The starting design was a nanobody of 116 residues, set against an antibiotic biosynthesis monooxygenase from Pseudomonas. All structures and effects on binding described here came from computational prediction, not from laboratory tests.

Target sequence: MTIEQHLSCRARPGHEVATGTLLRRLAQVTRRAPGCLGCHLQAPSEATGAWRLTGLWISPEALWAASERPSPWLDELLREHCMTLRASTATLSRDARPAA

Starting nanobody: QVQLQESGGGLVQAGGSLRLSCAASGNTFSIGKMGWYRQAPGKEREFVAGIIDGFPVYADSVKGRFTISRDNAKNTVYLQMNSLKPEDTAVYYCAAGEAFLPMGYWGQGTQVTVSS

Backbone model:
């Protein structure tokens, strides 16, 4: 069961470059995590006003394991640069009746 | 800050069932995962079960016997423990955090004792 996790980050005024730098680094590290199928970073649009990092995971177990690894630059993002930092998830295989 | 309150521990005979509850209160807006860890005397704390953004995850030793669920309206996570074994005897800790970070909040623990 493939899982898509979205991380939405709204930078504090004046912190847009620092936020982008840390999020690009996060995307690079995330792509190498066990069970990551891909990771894409979108810059803020006029509609969103927020960076969006999207990770694809082979399983909930892979996502859980990755989430428990310490990340000093996620800590830095939360403490220093973001007004908000939120995550959400969705399955990409919505028709799961054969596999359920 | 988030406070976690466990309940439902106790003494049960092997083969029996228990249901643990953990209610989160305080600033719970950012809680994206909750879970249960346990620590037996003389052992390190170990992962039991978790739920991340609605998806349950289980340690191999409890798969098929334990079920985790979450009531988002009450910010409460449940652990239904069936077919209990003496090896399940431990203090069970509730934990919670943001979905992309290690657990940041921990309960005080509730004792589960399984007698043979």
């Amino acid at each position: 069961m493939t899982i898509e996790q979205h991380l939405s980050c709204r930078a504090r005024p004046g912190h847009e470059v620092a936020t982008g730098t840390l999020l690009r680094r996060l995307a690079q590290v995330t792509r190498r995590a066990p069970g990551c199928l891909g990771c894409h970073l979108q810059a803020p649009s006029e509609a969103t006003g927020a960076w969006r990092l999207t990770g694809l995971w082979i399983s909930p177990e892979a996502l859980w394991a990755a989430s428990e690894r310490p990340s000093p630059w996620l800590d830095e993002l939360l403490r220093e640069h973001c007004m908000t930092l939120r995550a959400s998830t969705a399955t990409l295989s919505r028709d799961a009746r054969p596999a359920a | 800050q988030v406070q976690l309150q466990e309940s439902g521990g106790g003494l049960v005979q092997a083969g029996g069932s228990l249901r643990l509850s953990c209610a989160a209160s305080g600033n719970t807006f950012s809680i994206g995962k909750m879970g249960w860890y346990r620590q037996a005397p003389g052992k390190e704390r170990e992962f039991v079960a978790g739920i991340i953004d609605g998806f349950p995850v289980y340690a191999d030793s409890v798969k098929g016997r334990f079920t985790i669920s979450r009531d988002n309206a009450k910010n409460t996570v449940y652990l239904q423990m069936n077919s209990l074994k003496p090896e399940d005897t431990a203090v069970y800790y509730c934990a919670a955090g943001e979905a992309f970070l290690p657990m940041g909040y921990w309960g005080q623990g509730t004792q589960v004792t399984v007698s043979s």

Residues are numbered sequentially along each chain, without an antibody numbering scheme. The nanobody lay across a surface of helices and strands. Its Lys33, in CDR1, hydrogen bonded to target Ser67 and formed a salt bridge with Glu68, while binder Phe47, Ile52, Val57 and Met103 surrounded target Trp64. In CDR2, Asp53 and Phe55 reached the target's Thr89 and Thr91, respectively. In CDR3, Phe100 and Leu101 met a hydrophobic patch formed by target Leu7, Leu74, Leu78, Leu85 and Ala87.

Each mutant was built on, and compared with, the best design so far, called the baseline.

## Mutant 1

The Gly50Val, Pro56Trp and Ala99Ile mutant was predicted to perform worse than the baseline. Val50 settled against target Trp64 and Ile99 reached Ala87 and Ser88, but Trp56 found no lasting partner. Meanwhile, binder Lys33 lost its bond to the Ser67 backbone, and Phe100 left target Leu85. The added bulk may have disturbed neighbors that already fitted.

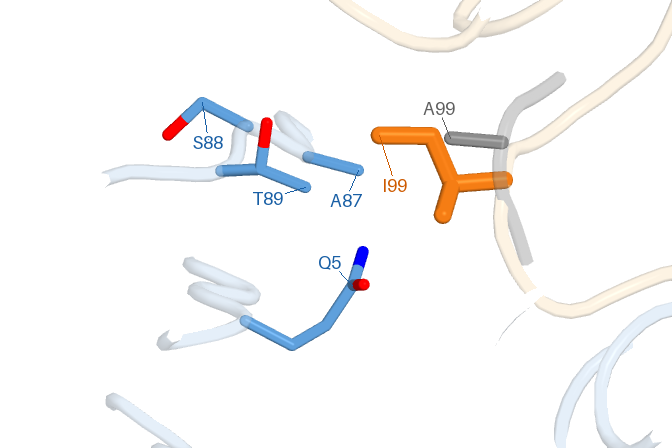
Ala99Ile near target Gln5, Ala87, Ser88 and Thr89, with the old side chain gray, the new one orange and target residues blue. Here and below, any dashes link polar atoms that lie close in one sampled model; the text counts only contacts that most of the models share.

## Mutant 2

With Ile51Leu and Val57Phe, predicted affinity fell below the baseline. Position 51 only grazed target Trp64 in either form. Phe57 kept valine's contacts with target Glu61 and Trp64 but lost Pro60, and the nanobody shifted. Binder Tyr37 gained a hydrogen bond to Trp64, while Phe55 left target Ile3 and Phe100 left Leu7. A ring may have been too large for this spot on the helix.

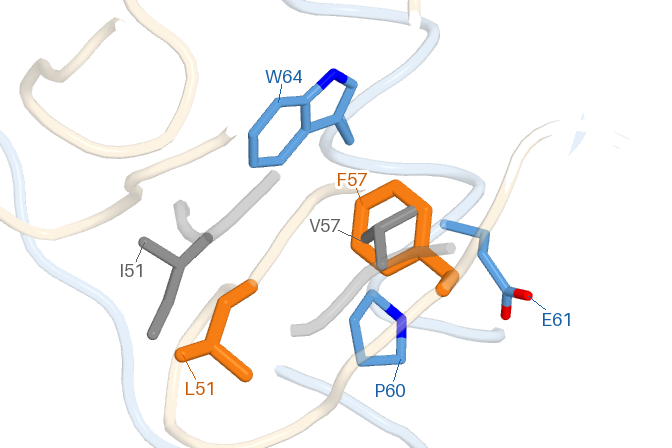
Val57Phe and Ile51Leu, with target Pro60, Glu61 and Trp64.

## Mutant 3

The mutant carrying Phe55Arg and Pro102Val was expected to bind less avidly than the baseline. Arg55 hydrogen bonded to target Thr91 but gave up Ile3. Val102 moved from target Glu68 to Pro72 and Asp75, bonding to the latter through its backbone. Binder Phe100 lost target Leu85 and Ala87, suggesting that removing the rigid proline had rearranged CDR3.

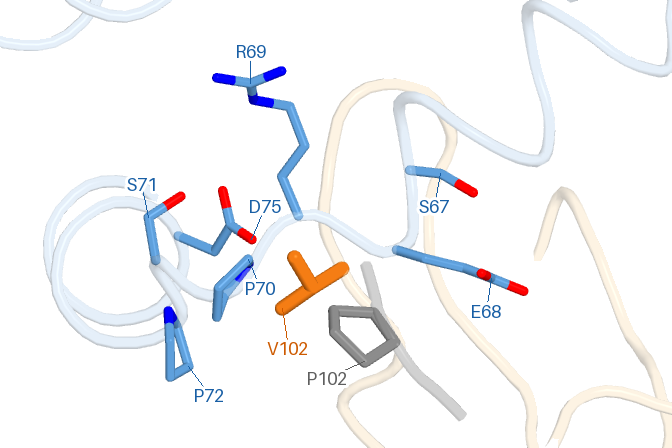
Pro102Val beside the target stretch from Ser67 to Pro72, and Asp75.

## Mutant 4

Swapping in Phe29Asp and Asp53Tyr left the nanobody an equally good binder in the prediction, and the baseline stood. Phe29 had only brushed target Arg86, so little was lost when Asp29 made no stable contact. Tyr53 kept target Thr89 and extended to Leu63 and Ser88, without a net benefit to the mutant.

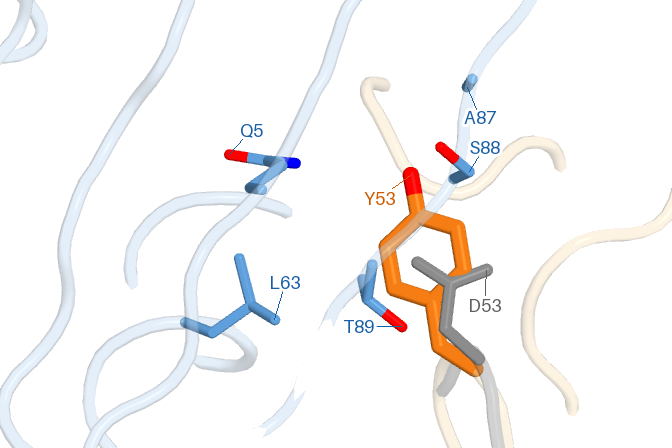
Asp53Tyr among target Gln5, Leu63, Ala87, Ser88 and Thr89.

## Mutant 5

The Ile52Met, Leu101Arg and Met103Pro mutant was predicted to outperform the baseline. Met52 retained the contacts with target Leu63 and Trp64, whereas Pro103 gave up Trp64. Arg101 lost target Leu74 but stayed against Leu78 and formed a salt bridge with Asp75. Arginine plausibly suited this boundary, with a hydrocarbon stem for the leucine and a charged tip for the aspartate, although its effect was not isolated. All three edits were carried forward.

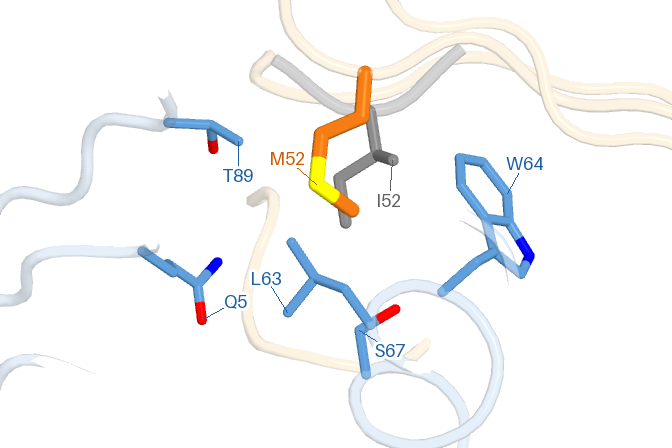
Ile52Met with target Gln5, Leu63, Trp64, Ser67 and Thr89.

## Mutant 6

With Asp53Ser, Ala99Trp and Phe100Leu, computed affinity dropped far below the baseline. Ser53 still hydrogen bonded to target Thr89, but lost the backbone bond that Asp53 had acquired in the previous mutant. Trp99 spread across target Gln5 and Ala87 to Thr89. Leu100 held Leu7 and Leu74 but no longer reached Leu85 or Ala87. The new ring at 99 apparently could not make up for these losses.

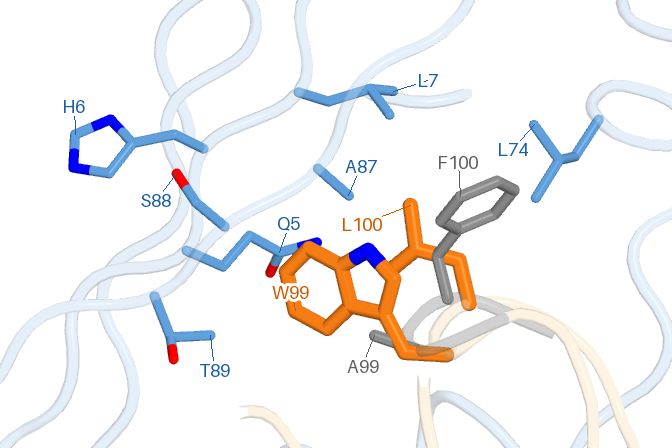
Phe100Leu and Ala99Trp near target Gln5, Leu7, Leu74 and Ala87 to Thr89.

## Mutant 7

The Gly54Arg and Phe55His mutant was expected to bind about as well as the baseline, which was kept. Arg54, like the glycine, had no stable partner. Phe55 had covered target Met1, Ile3, Pro60 and Thr89 to Thr91, and His55 retained only Ile3. That broad coverage therefore seemed dispensable.

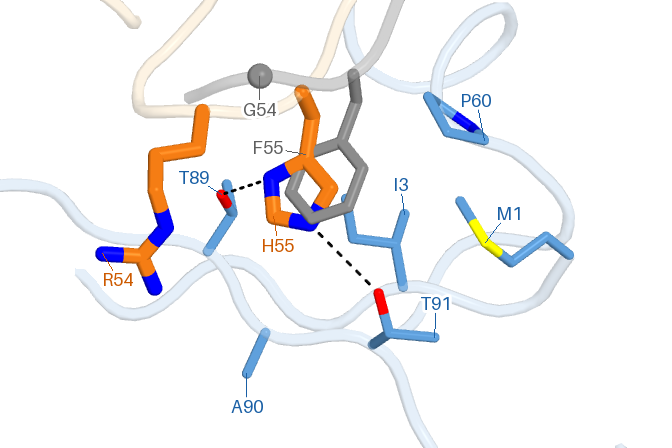
Phe55His and Gly54Arg near target Met1, Ile3, Pro60 and Thr89 to Thr91.

## Mutant 8

Introducing Gly32Phe, Ile51Thr, Phe55His and Pro56Thr made the nanobody a stronger predicted binder. Phe32 lay against target Ala87 and Ser88, which the glycine had not reached. This time His55 touched target Ile3, Pro60 and Thr91 and hydrogen bonded to Thr89. Both new threonines stayed peripheral. Binder Lys33 regained its bond to the Ser67 backbone, and Phe100 moved from target Leu74 and Leu85 toward Gln5. Better coverage of the target's strand may explain the gain. All four edits joined the baseline.

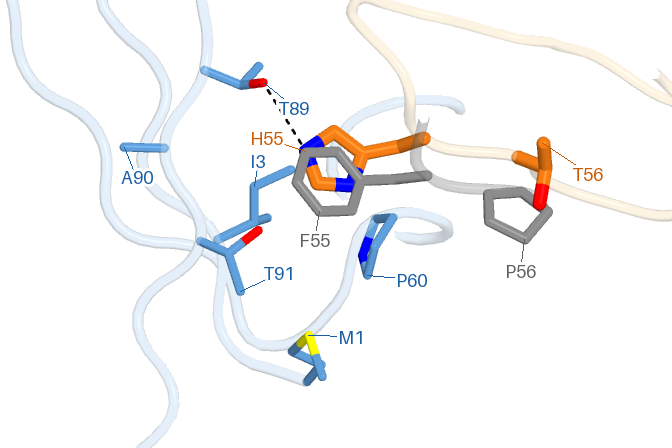
Phe55His and Pro56Thr near target Ile3, Pro60 and Thr89 to Thr91.

## Mutant 9

The Lys33Asp and Phe100Ile mutant performed far worse than the baseline in the prediction. Asp33 still touched target Trp64, but the hydrogen bonds to Ser67 and the salt bridge with Glu68 vanished, and a negative charge now lay near that glutamate. Ile100 contacted target Leu7 and Leu74, losing the ring's reach to Gln5, Leu63, Ala87 and Thr89. Either loss could have been costly.

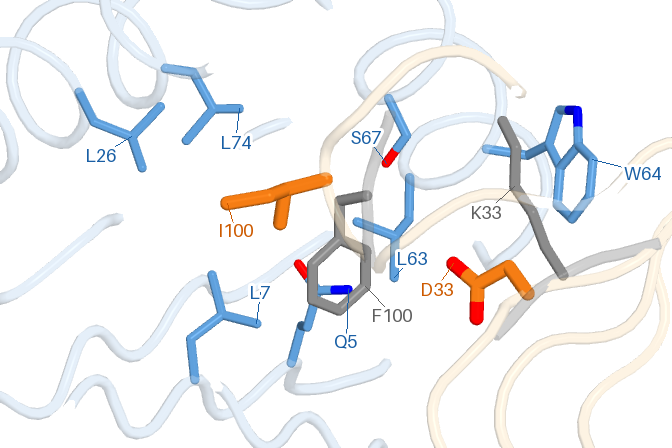
Phe100Ile and Lys33Asp with target Gln5, Leu7, Leu63, Trp64, Ser67 and Leu74.

## Mutant 10

With Thr51Ile, His55Phe and Val57Tyr, predicted affinity was greatly diminished. Ile51 remained marginal. Phe55 covered more of the target than the histidine but could not hydrogen bond to Thr89. Tyr57 kept only target Glu61, losing Pro60 and Trp64. The other edits restored residues from earlier baselines, so the tyrosine was the likeliest cause, consistent with Phe57 in mutant 2.

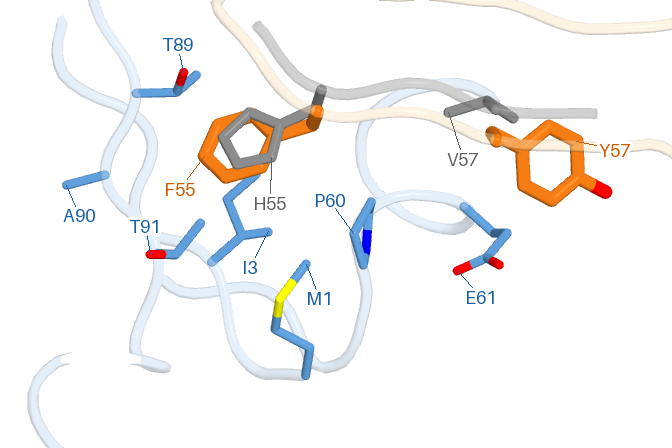
His55Phe and Val57Tyr near target Ile3, Pro60, Glu61 and Thr89 to Thr91.

## Mutant 11

The combination of Phe32Pro, Thr51Ser, Thr56His and Arg101Lys was expected to bind much less avidly than the baseline. Pro32 lost target Ala87 and Ser88, while positions 51 and 56 offered little before or after. Lys101 preserved the salt bridge with target Asp75 but not arginine's contacts with Leu74 and Leu78. Keeping the charge was not enough to rescue a mutant that had shed hydrophobic contact in both loops.

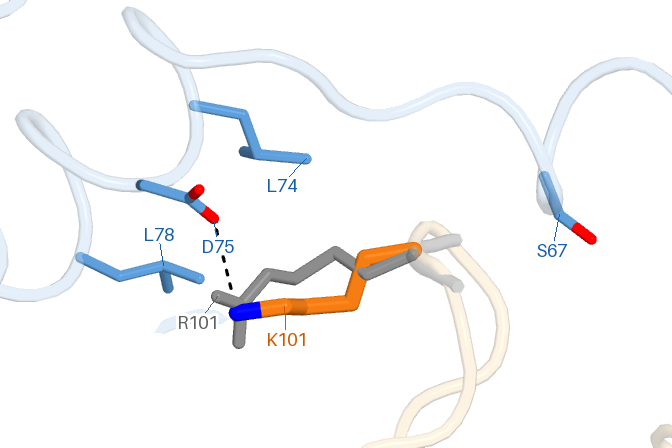
Arg101Lys with target Ser67, Leu74, Asp75 and Leu78.

## Mutant 12

Swapping in Lys33His and Pro103Asn left a far weaker binder in the model. His33 stayed against target Trp64 but made none of lysine's polar links to Ser67 and Glu68, probably because it was shorter and mostly uncharged. Position 103 went from grazing Glu68 to no stable contact. Binder Phe100 also lost target Leu63 and Thr89, so losing the proline may have loosened CDR3.

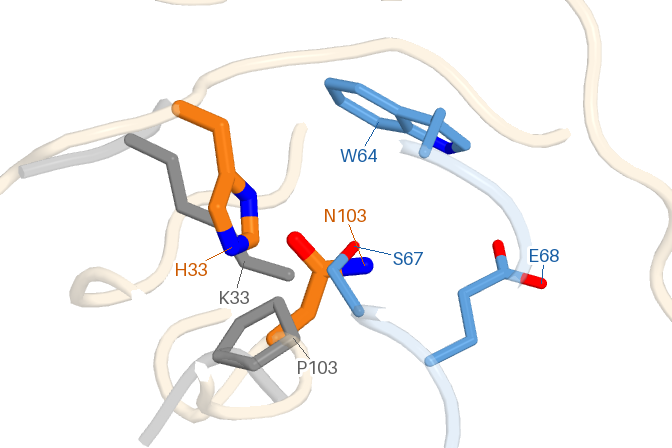
Lys33His and Pro103Asn with target Trp64, Ser67 and Glu68.

## Mutant 13

The Phe32Ala and Asp53Thr mutant was predicted to perform far below the baseline. Ala32 was too short to reach target Ala87 and Ser88. Thr53 only skimmed target Thr89, losing aspartate's hydrogen bonds to its side chain and backbone. Both edits thus removed contacts with the same strand, and their separate costs could not be told apart.

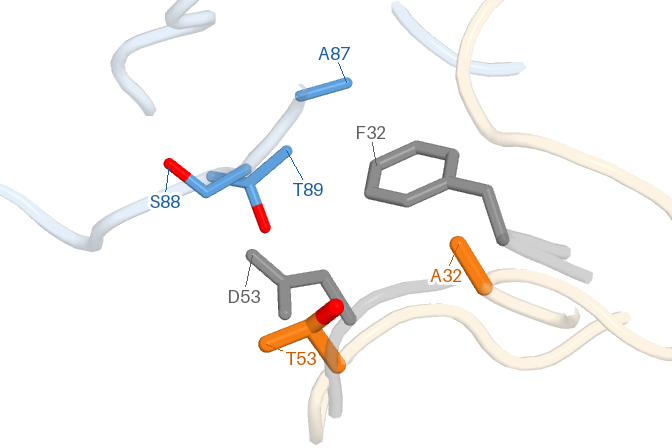
Asp53Thr and Phe32Ala beside target Ala87, Ser88 and Thr89.

## Mutant 14

With Lys33Leu, Gly50Phe and Phe100Arg, computed affinity fell far short of the baseline. The model could not place this mutant reliably, so its contacts were unknown. On chemical grounds, Leu33 could not pair with target Glu68, Phe50 might have crowded Trp64, and Arg100 would have brought a charge into a largely hydrophobic site.

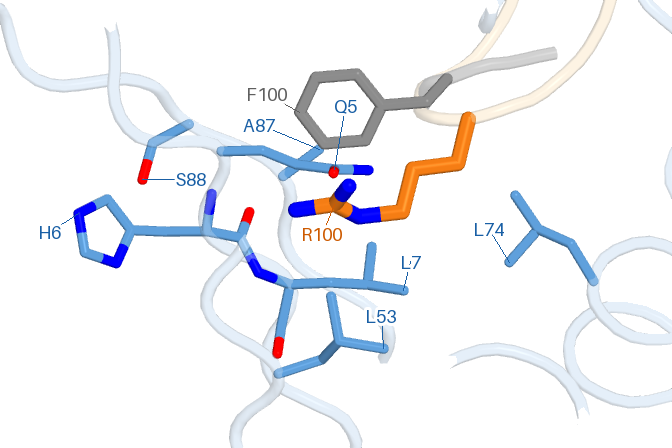
Phe100Arg, with the mutant overlaid on the baseline's pose, near target Gln5, Leu7, Leu53, Leu74 and Ala87.

## Mutant 15

The mutant bearing Thr51Ile, Gly54Arg, Glu98Asp and Ala99Pro was expected to bind far less avidly than the baseline. Ile51 and Arg54 contributed little direct contact, and Asp98 lost a faint touch on target Leu78. Pro99 rested against target Ala87, but binder Phe32 and Asp53 both lost Ser88. Proline may have strained the loop, although these small contact changes did not fully explain so large a fall.

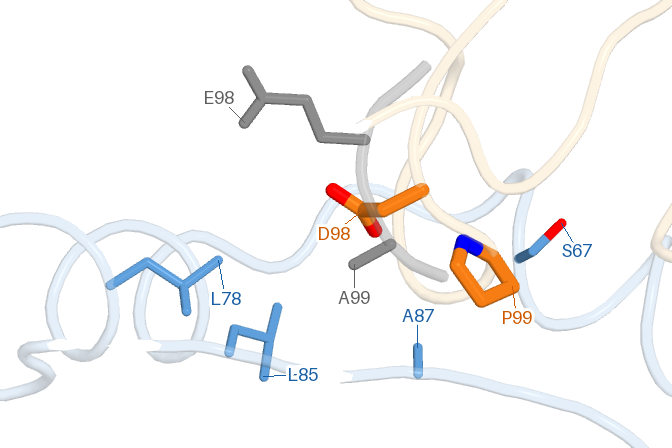
Ala99Pro and Glu98Asp with target Ser67, Leu78, Leu85 and Ala87.

## Mutant 16

Adding Gly54Arg and Gly97Ser gave a stronger predicted binder, and both edits were kept. Arg54 merely brushed target Thr91, and Ser97 had no stable partner. Elsewhere, binder Lys33 and Phe100 gained contact with target Ser67 and Met52 reached Pro60, while His55 lost its hydrogen bond to Thr89. Direct contacts did not explain the gain. Replacing glycines may have steadied the loops, but Arg54 had also appeared in a neutral and a much poorer mutant, so it could not be credited alone.

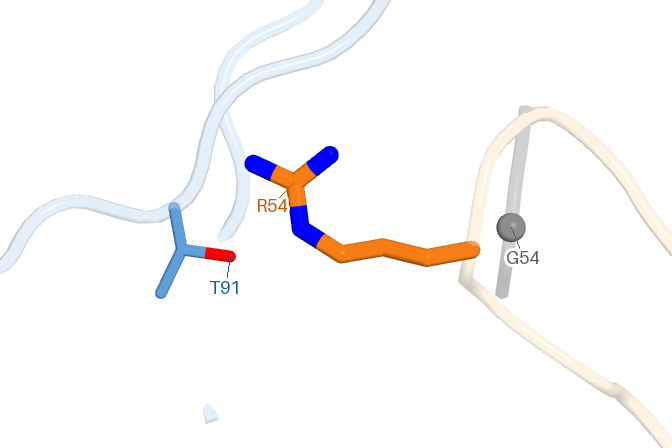
Gly54Arg beside target Thr91.

## The final design and what the target favored

Mutant 16 was the best design overall, with a confidently modelled interface and far better predicted binding than the start. It carried Gly32Phe, Ile51Thr, Ile52Met, Gly54Arg, Phe55His, Pro56Thr, Gly97Ser, Leu101Arg and Met103Pro.

Final nanobody: QVQLQESGGGLVQAGGSLRLSCAASGNTFSIFKMGWYRQAPGKEREFVAGTMDRHTVYADSVKGRFTISRDNAKNTVYLQMNSLKPEDTAVYYCAASEAFRPPGYWGQGTQVTVSS

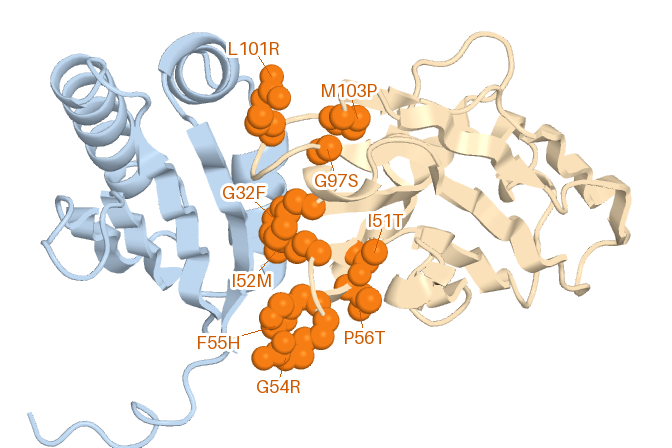
The final complex, with the target pale blue, the binder pale orange and side chains that differ from the start shown as orange spheres.

Because edits always came in groups, the preferences at single positions remained inferences. On the target's helical side, the predictions favored a long, positive Lys33 reaching Ser67 and Glu68, with binder Phe47, Met52 and a compact Val57 around target Trp64. They favored an aromatic Phe100 between target Leu7, Leu63 and Ala87, and an Arg101 that both paired with target Asp75 and lay against Leu74 and Leu78.

Along the target's strand, they favored a ring at binder position 32 over Ala87 and Ser88, and Asp53 hydrogen bonding to Thr89, although tyrosine was tolerated there in an early mutant. Binder His55 sufficed beside target Ile3 and Pro60.

The predictions disfavored mutants that replaced binder Lys33, Phe100 or Pro102, put a ring at 57, enlarged Gly50 or Ala99, shrank Phe32, or put serine or threonine at 53. New contacts were seldom rewarded when they came at the expense of these established ones.